Target, the molybdopterin synthase sulfur carrier subunit from Pseudomonadota: MARVILTRSFADLYAKGQVEHDVPGLRVRHLVRVLDERFPGIGRYLEDGVAVAIDGVMHQNAFLEEVGLNSEVCFMPAIEGG

Starting binder, a 120-residue nanobody numbered sequentially along its chain: EVQLVESGGGLVQPGGSLTLSCAASGSRVSPDGNAWYRQAPGKKRELVAGIVDKLYYAYMDSVKGRFTISRDNAKNSVYLQMNSLRAEDTAVYYCAAAGPYWIVKMWTYWGQGTLVTVSS

Backbone model:
């Protein structure tokens, strides 16, 4: 399973205060779908306008990127202009 | 209310090192996150390094292993240690900080930038 990490403020608002989540999936989009099932409505905040770090490496357009079986995946704000 | 001021930029030879500093003034910088971005002439601004929830560190692939982001809460400052610099690292570097919420999907506070030039 991937280990998904959310910011503290985001987790408090949308994930019942849980910062770290164990989520099955082979791509970032799969992780987002599982999280949306767990926390209805969170998916729209994770699908667009975010940067994603996979194993400490930043990706601006990561939705279709592959994740490893034990990857750490962190969602953070993105900047416009890219 | 919060102002970020970058310093430490300059001219350096390839293979050299620089430490960038980002001092926050006004209210304390949010613990949710800090980041460094860079923008080379004619290119889009890109995320270089970030700290999320004070425990999670991430880097763009081309700088991982060469750059280290850190935060000193006592000095209300964020740093970017840049080692093994290359010509492609030449850019204006910007410090960014999260506000109380990132639900607008943007960093709330930005500095004015500090120029790093890597040239023989």
């Amino acid at each position: 399973m991937a280990r998904v990490i959310l910011t503290r403020s985001f987790a408090d608002l949308y994930a019942k205060g849980q910062v770290e989540h164990d989520v099955p999936g082979l791509r970032v989009r799969h992780l987002v779908r599982v999280l949306d099932e767990r926390f209805p409505g969170i998916g729209r905040y994770l699908e667009d306008g975010v940067a994603v770090a996979i194993d400490g490496v930043m990706h601006q357009n990561a939705f279709l990127e592959e994740v490893g079986l034990n990857s750490e995946v962190c969602f953070m704000p993105a900047i416009e202009g890219g | 209310e919060v102002q970020l001021v970058e310093s430490g930029g300059g001219l350096v030879q390839p293979g050299g090192s620089l430490t960038l500093s980002c001092a926050a003034s006004g209210s304390r910088v949010s613990p949710d996150g800090n980041a460094w971005y860079r923008q080379a002439p004619g290119k889009k601004r890109e995320l270089v390094a970030g700290i999320v929830d004070k425990l999670y560190y991430a880097y763009m692939d081309s700088v991982k292993g060469r750059f280290t982001i850190s935060r000193d809460n006592a000095k209300n400052s964020v740093y970017l240690q840049m080692n093994s610099l290359r010509a492609e690292d030449t850019a204006v570097y910007y410090c960014a900080a999260a506000g109380p919420y990132w639900i607008v999907k943007m960093w709330t506070y930005w500095g004015q930038g500090t120029l790093v030039t890597v040239s023989s």

The site spanned the target's strands around Ile5, Met58 and Met76, the helix at Ser9, and the loops carrying Gly56 and Ile79. The nanobody met it with all three CDRs and several framework residues. All structures and binding effects here are a prediction model's plausible guesses, and none was measured.

## Round 1: Position 101

Tyr101Phe removed the hydroxyl from a CDR3 residue resting on target Leu13. Predicted binding was flat, so the starting design remained the current lead. The phenylalanine only grazed target Ser9, suggesting that the Leu13 contact mattered little.

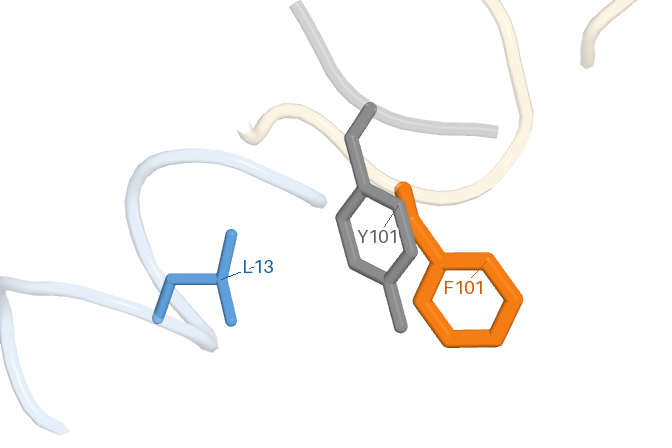
Tyr101Phe near target Leu13, with the old side chain gray, the new one orange and the target blue. Throughout, dashed lines are the polar contacts of just the one model drawn; a bond that most other predictions lack is treated as absent in the text.

## Round 2: Position 33

Gly33Tyr replaced a CDR1 glycine that had no steady target contact. The binder was predicted to bind better and became the current lead. The ring lay against target Met76 and Pro77, probably covering nonpolar surface that glycine left bare. Elsewhere, binder Asp53 gained contacts and Lys105 lost some.

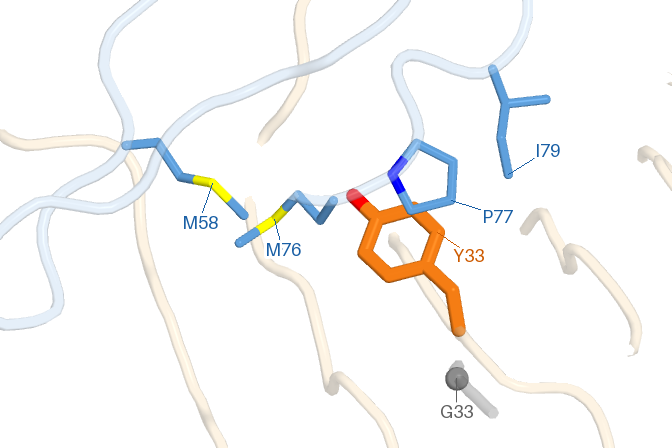
Gly33Tyr with target Met58, Met76, Pro77 and Ile79.

## Round 3: Positions 32, 58, 101 and 102

Asp32Ser, Ala58Ser, Tyr101Gln and Trp102Leu came together. Asp32 had hydrogen-bonded to target Ser9, Ala58 had touched target Gly56 and Met58, and the aromatics had covered target Phe10, Leu13, Val50, Met76 and Pro77. The modelled complex appeared less stable than the current lead. It had no reliable pose, so lost aromatic packing is only one possible cause.

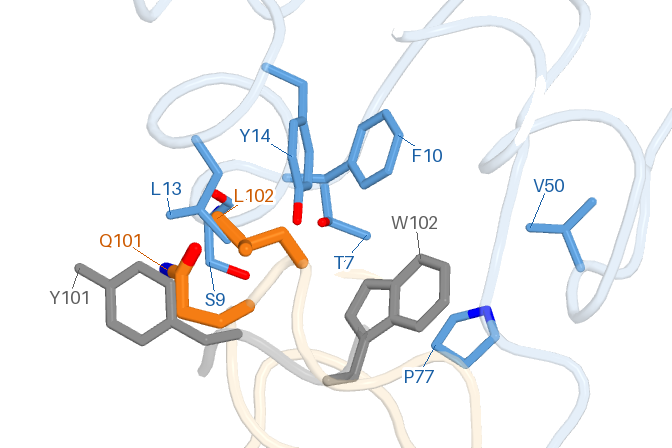
Trp102Leu and Tyr101Gln laid onto the earlier pose, near target Phe10, Leu13, Val50 and Pro77.

## Round 4: Positions 32, 57 and 108

Asp32Glu, Tyr57Ala and Thr108Asp changed residues that had, respectively, bonded to target Ser9, grazed Gly56 and leaned on Ile79. Computed binding stayed level, and the lead was kept. Glu32 hydrogen-bonded to target Thr7 and Ser9, while Asp108 lost touch with the target. Gains and losses may have cancelled.

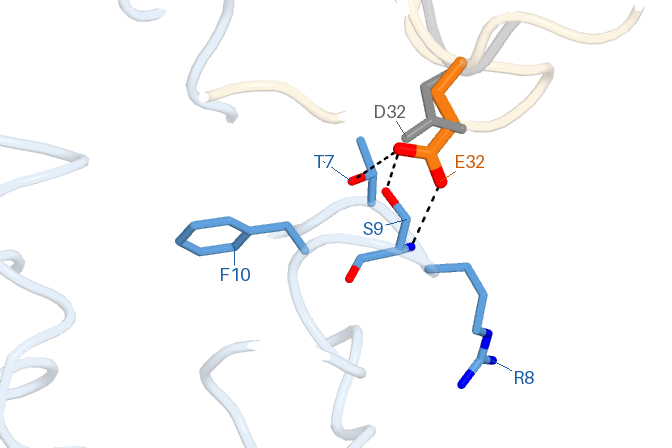
Asp32Glu with target Thr7, Arg8, Ser9 and Phe10.

## Round 5: Position 100

Pro100His replaced a CDR3 proline that brushed target Ser9. The binder was expected to bind like the current lead, which stayed. Histidine made the same glancing contact and apparently added nothing.

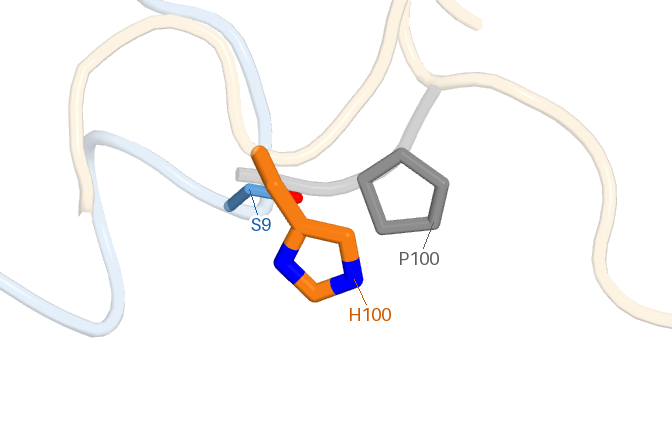
Pro100His beside target Ser9.

## Round 6: Positions 31, 57, 100 and 103

This round combined Pro31Ile, Tyr57Ala, Pro100Phe and Ile103Asn. Pro31 had no steady contact, and the others had only skimmed target Gly56, Ser9 and the Leu13 area, respectively. The predicted complex appeared more stable, and all four substitutions were carried forward. Phe100 settled on target Phe10 and Leu13, while binder Met60 and Met106 reached target Met58 and Pro77. An aromatic ring suits such hydrophobic neighbours, but its contribution was not isolated.

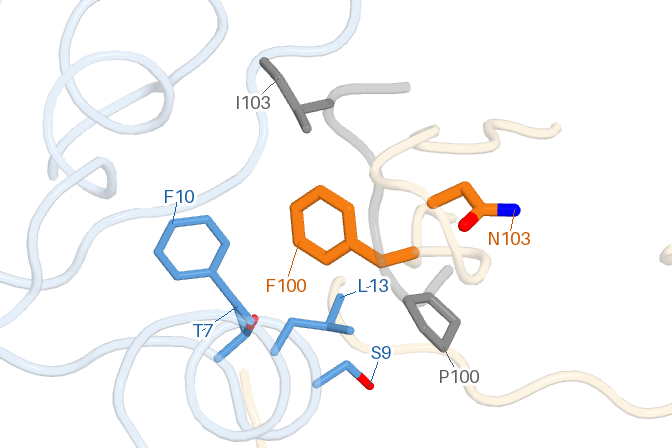
Pro100Phe and Ile103Asn near target Phe10 and Leu13, with the old binder laid onto the new pose.

## Round 7: Position 56

Tyr56Thr shortened a CDR2 residue that lay on target Ile5 and hydrogen-bonded to Glu20. Predicted binding fell below the current lead's. Threonine touched only target Cys74, probably lacking the length to cover the strand and reach the carboxylate.

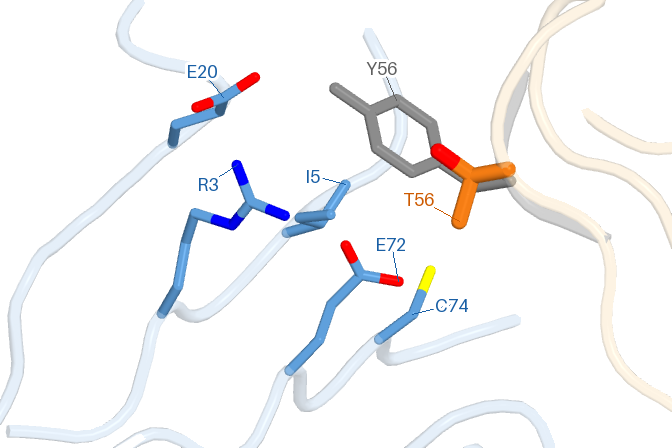
Tyr56Thr with target Ile5, Glu20 and Cys74.

## Round 8: Position 98

Ala98Lys lengthened a CDR3 residue touching target Pro77 and Ile79. The binder was predicted to match the current lead and was not kept. Lysine retained that packing and bonded to the backbone of target Ala78, perhaps offset by binder Met106 leaving target Pro77.

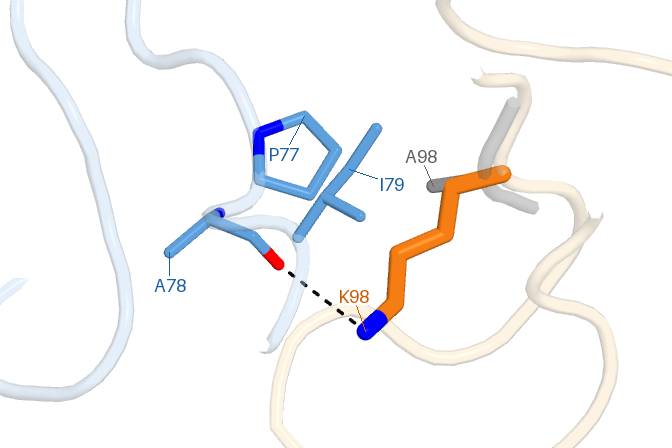
Ala98Lys with target Pro77, Ala78 and Ile79.

## Round 9: Position 58

Ala58Trp enlarged a CDR2 residue tucked against target Gly56 and Met58. The modelled complex appeared far less stable than the current lead, and the binder could not be placed confidently. In the lead, binder Tyr59 paired its backbone with those same target residues, an approach probably too close to admit an indole next door.

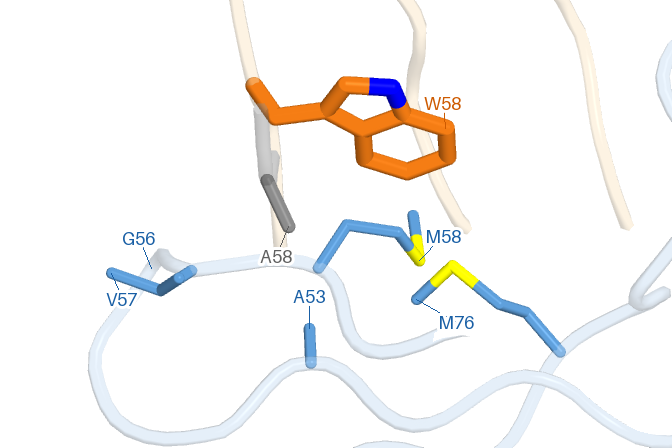
Ala58Trp with target Ala53, Gly56, Val57 and Met58.

## Round 10: Positions 32, 52 and 98

Asp32Glu, Val52Leu and Ala98Lys came together. Asp32 had engaged target Thr7 and Ser9; Val52 had touched target Thr7, Cys74 and Met76; and Ala98 had met target Pro77 and Ile79. Predicted binding rose, making this the current lead. Glu32 added a hydrogen bond to the backbone of target Arg8, while Leu52 and Lys98 kept the old partners. Longer side chains may have fitted more snugly, though no single substitution can be credited.

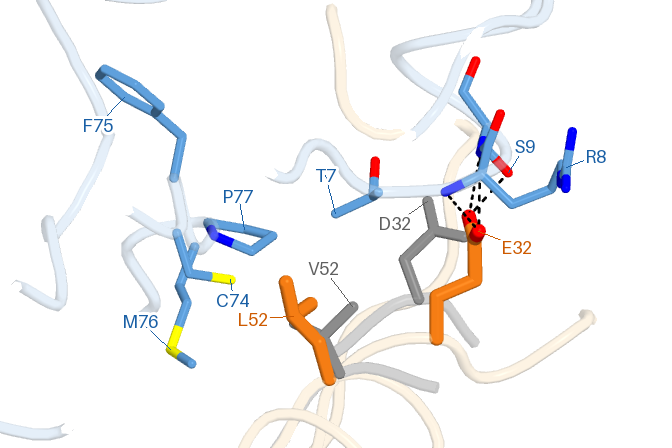
Asp32Glu and Val52Leu with target Thr7, Arg8, Ser9, Cys74 and Met76.

## Round 11: Position 106

Met106Ser changed a CDR3 residue that by then had no steady target contact. The binder was predicted to bind better and took over as the current lead. Serine also stayed clear of the target, so the contacts do not explain the gain.

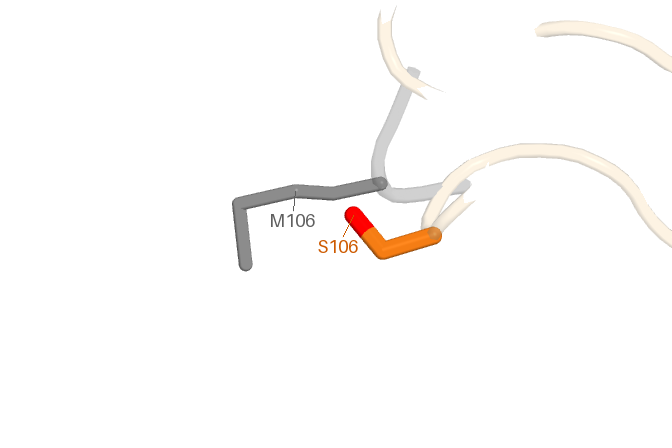
Met106Ser, with no target residue close enough to draw.

## Round 12: Positions 56, 102 and 103

Tyr56Ile came with Trp102Pro and Asn103Tyr. Tyr56 had lain across target Ile5, Glu72 and Cys74 and bonded to Glu20; the other two had no lasting contact. The computed complex appeared far less stable than the current lead. Ile56 lost both target glutamates, a plausible cause, while Pro102 merely brushed target Leu13.

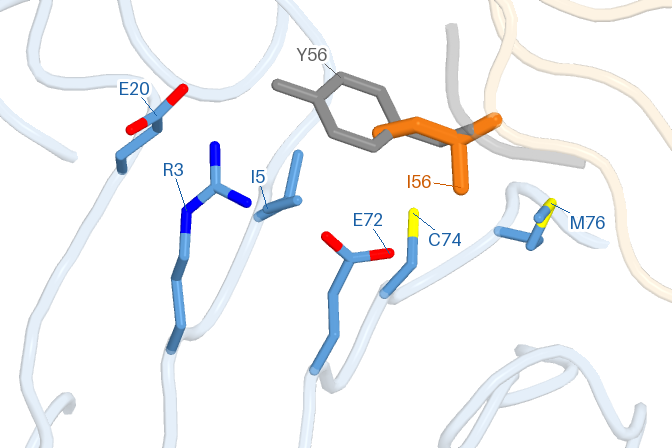
Tyr56Ile with target Ile5, Glu20, Glu72 and Cys74.

## Round 13: Positions 56, 101, 102 and 103

Tyr56Leu joined Tyr101Phe, Trp102Met and Asn103Tyr. Of the old residues, only Tyr56 had been firmly engaged, around target Ile5 and Glu20. Predicted binding dropped far below the current lead's. Leu56 kept only target Ile5, and a new hydrogen bond from Tyr103 to target Asp12 apparently could not compensate.

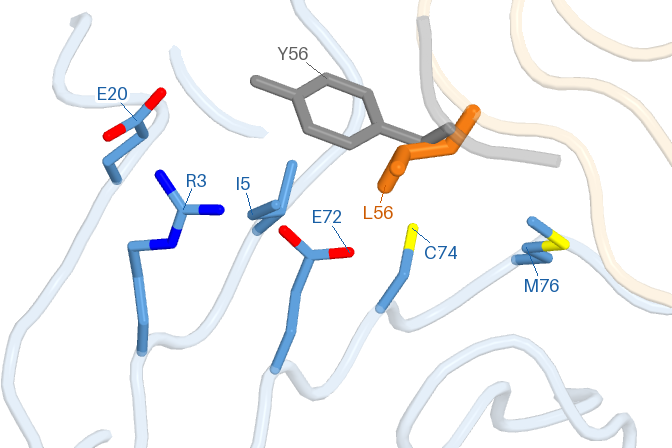
Tyr56Leu with target Ile5, Glu20, Glu72 and Cys74.

## Round 14: Positions 56, 100 and 102

Tyr56Ile, Phe100Val and Trp102Pro replaced the partner of target Glu20, a ring by then only grazing target Ser9, and a disengaged tryptophan. The binder was expected to bind worse than the current lead. Val100 packed against target Ser9 and binder Val104 reached target Leu13, but Ile56 again missed both glutamates, which may have outweighed those gains.

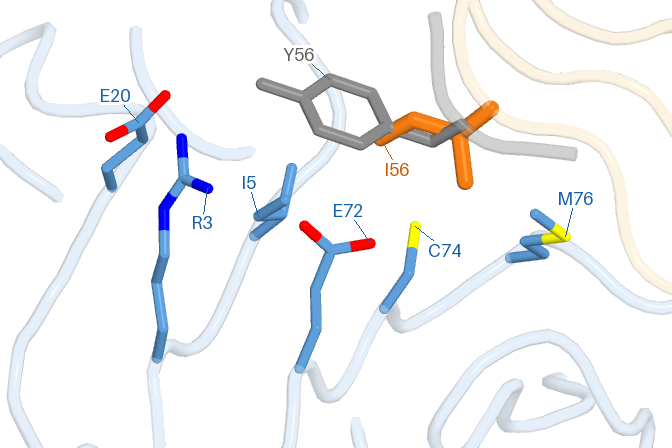
Tyr56Ile near target Ile5, Glu20 and Cys74.

## Round 15: Positions 33, 52, 56 and 101

This round combined Tyr33Phe, Leu52Ile, Tyr56Phe and Tyr101Asn. In order, the old residues had touched the target at Met76, Pro77 and Ile79; at Thr7; around Ile5 and Glu20; and faintly at Ser9. The modelled complex appeared far less stable than the current lead. Both phenylalanines preserved their packing, but the bond to target Glu20 vanished. That suggests Tyr56's hydroxyl mattered, although other substitutions and lost framework contacts cloud the inference.

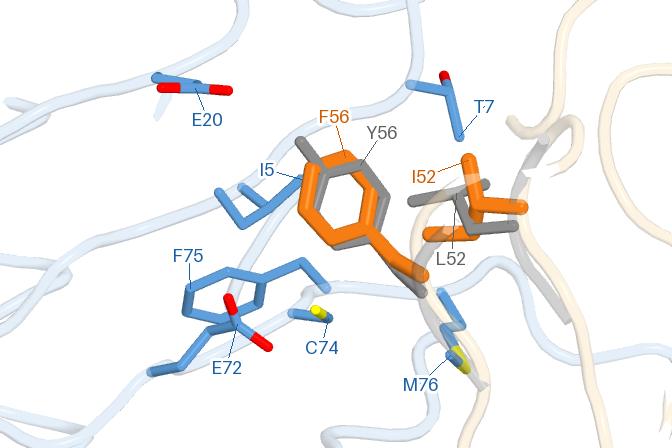
Tyr56Phe and Leu52Ile with target Ile5, Thr7, Glu20 and Met76.

## Round 16: Positions 33, 56 and 96

Tyr33Pro, Tyr56Phe and Ala96Met altered residues whose target partners included Met76, Glu20 and Ile79, respectively. Computed binding was far down on the current lead. No trustworthy pose emerged, so the lost ring, missing hydroxyl and added bulk all remain possible causes.

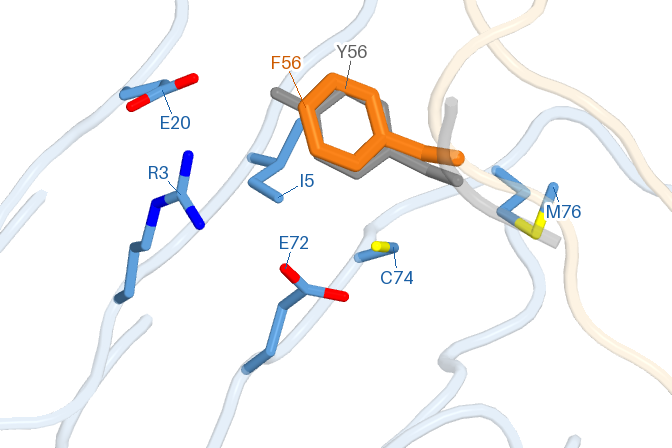
Tyr56Phe with target Ile5, Glu20 and Glu72.

## Round 17: Positions 32, 52, 56 and 101

Glu32Tyr, Leu52Ile, Tyr56Phe and Tyr101Gly came together. Glu32 had bonded to target Thr7 and Ser9, and the others had met target Thr7, Glu20 and, lightly, Ser9. The binder was predicted to bind far worse than the current lead. Its placement was uncertain, but removing hydrogen-bonding groups from both CDR1 and CDR2 plausibly hurt.

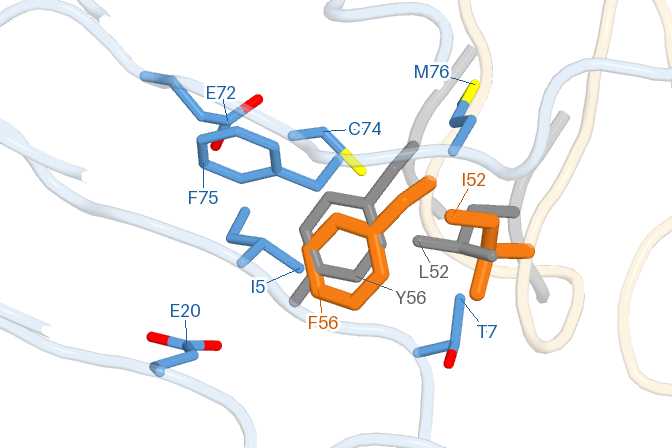
Tyr56Phe and Leu52Ile near target Ile5, Thr7 and Glu20.

## Round 18: Position 35

Ala35Tyr enlarged a CDR1 residue that just reached target Ile79. The predicted complex appeared far less stable than the current lead. Tyr35 touched target Met76 and Ile79 and bonded to the Pro77 backbone. However, binder Tyr33 and Ala96 lost target Ile79, and Tyr56 lost its bond to target Glu20. The ring probably won its contacts by displacing better ones.

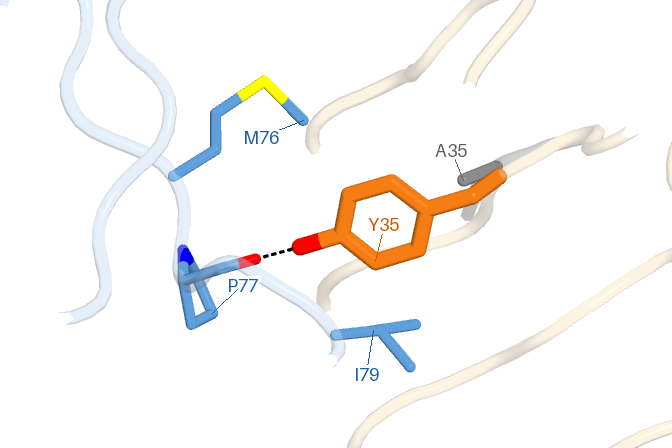
Ala35Tyr with target Met76, Pro77 and Ile79.

## Round 19: Positions 33, 56, 102 and 103

Tyr33Leu accompanied Tyr56Ile, Trp102Pro and Asn103Tyr. Only the tyrosines had held steady contacts, around target Pro77 and Glu20. Predicted binding was down on the current lead. The pose shifted: Leu33 met target Thr7 and Met76, Ile56 kept only target Ile5, and Pro102 and Tyr103 found target Phe10 and Tyr45. Losing the Glu20 bond and some packing around target Ile79 likely cost more than this recovered.

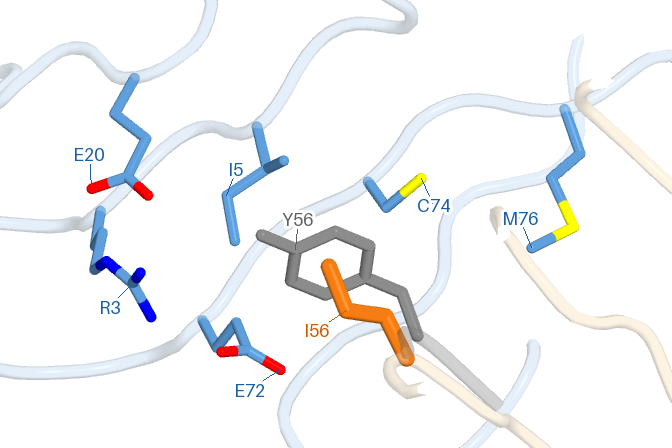
Tyr56Ile beside target Ile5, Glu20 and Glu72.

## The best design

The round 11 lead finished best, with predicted binding far better than the start and a moderately confident interface. It carried Pro31Ile, Asp32Glu, Gly33Tyr, Val52Leu, Tyr57Ala, Ala98Lys, Pro100Phe, Ile103Asn and Met106Ser.

Final sequence: EVQLVESGGGLVQPGGSLTLSCAASGSRVSIEYNAWYRQAPGKKRELVAGILDKLYAAYMDSVKGRFTISRDNAKNSVYLQMNSLRAEDTAVYYCAAKGFYWNVKSWTYWGQGTLVTVSS

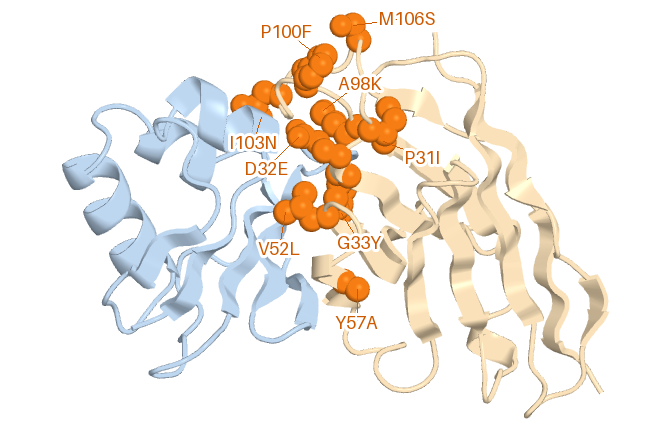
The final complex, with the target pale blue, the binder pale orange and the changed side chains as orange spheres.

## What this target wants

The predictions favored tyrosine at binder position 56, with its ring on target Ile5 and its hydroxyl toward Glu20. Every variant replacing it fared worse, though only threonine was tried alone. They also favored tyrosine at 33 over target Met76, Pro77 and Ile79, with binder Tyr37, Ala96, Lys98, Thr108 and Trp110 completing the packing around Ile79. Combined substitutions gave weaker support to an acidic side chain at 32, accepting hydrogen bonds near target Ser9, and an aliphatic one at 52, against target Thr7.

The predictions disfavored bulky aromatics at binder position 35, even with new contacts, and at 58, beside the backbone pairing with target Gly56 and Met58. Alanine suited both. Binder positions 100 to 106 made no firm contacts in the final model and appeared more tolerant of change.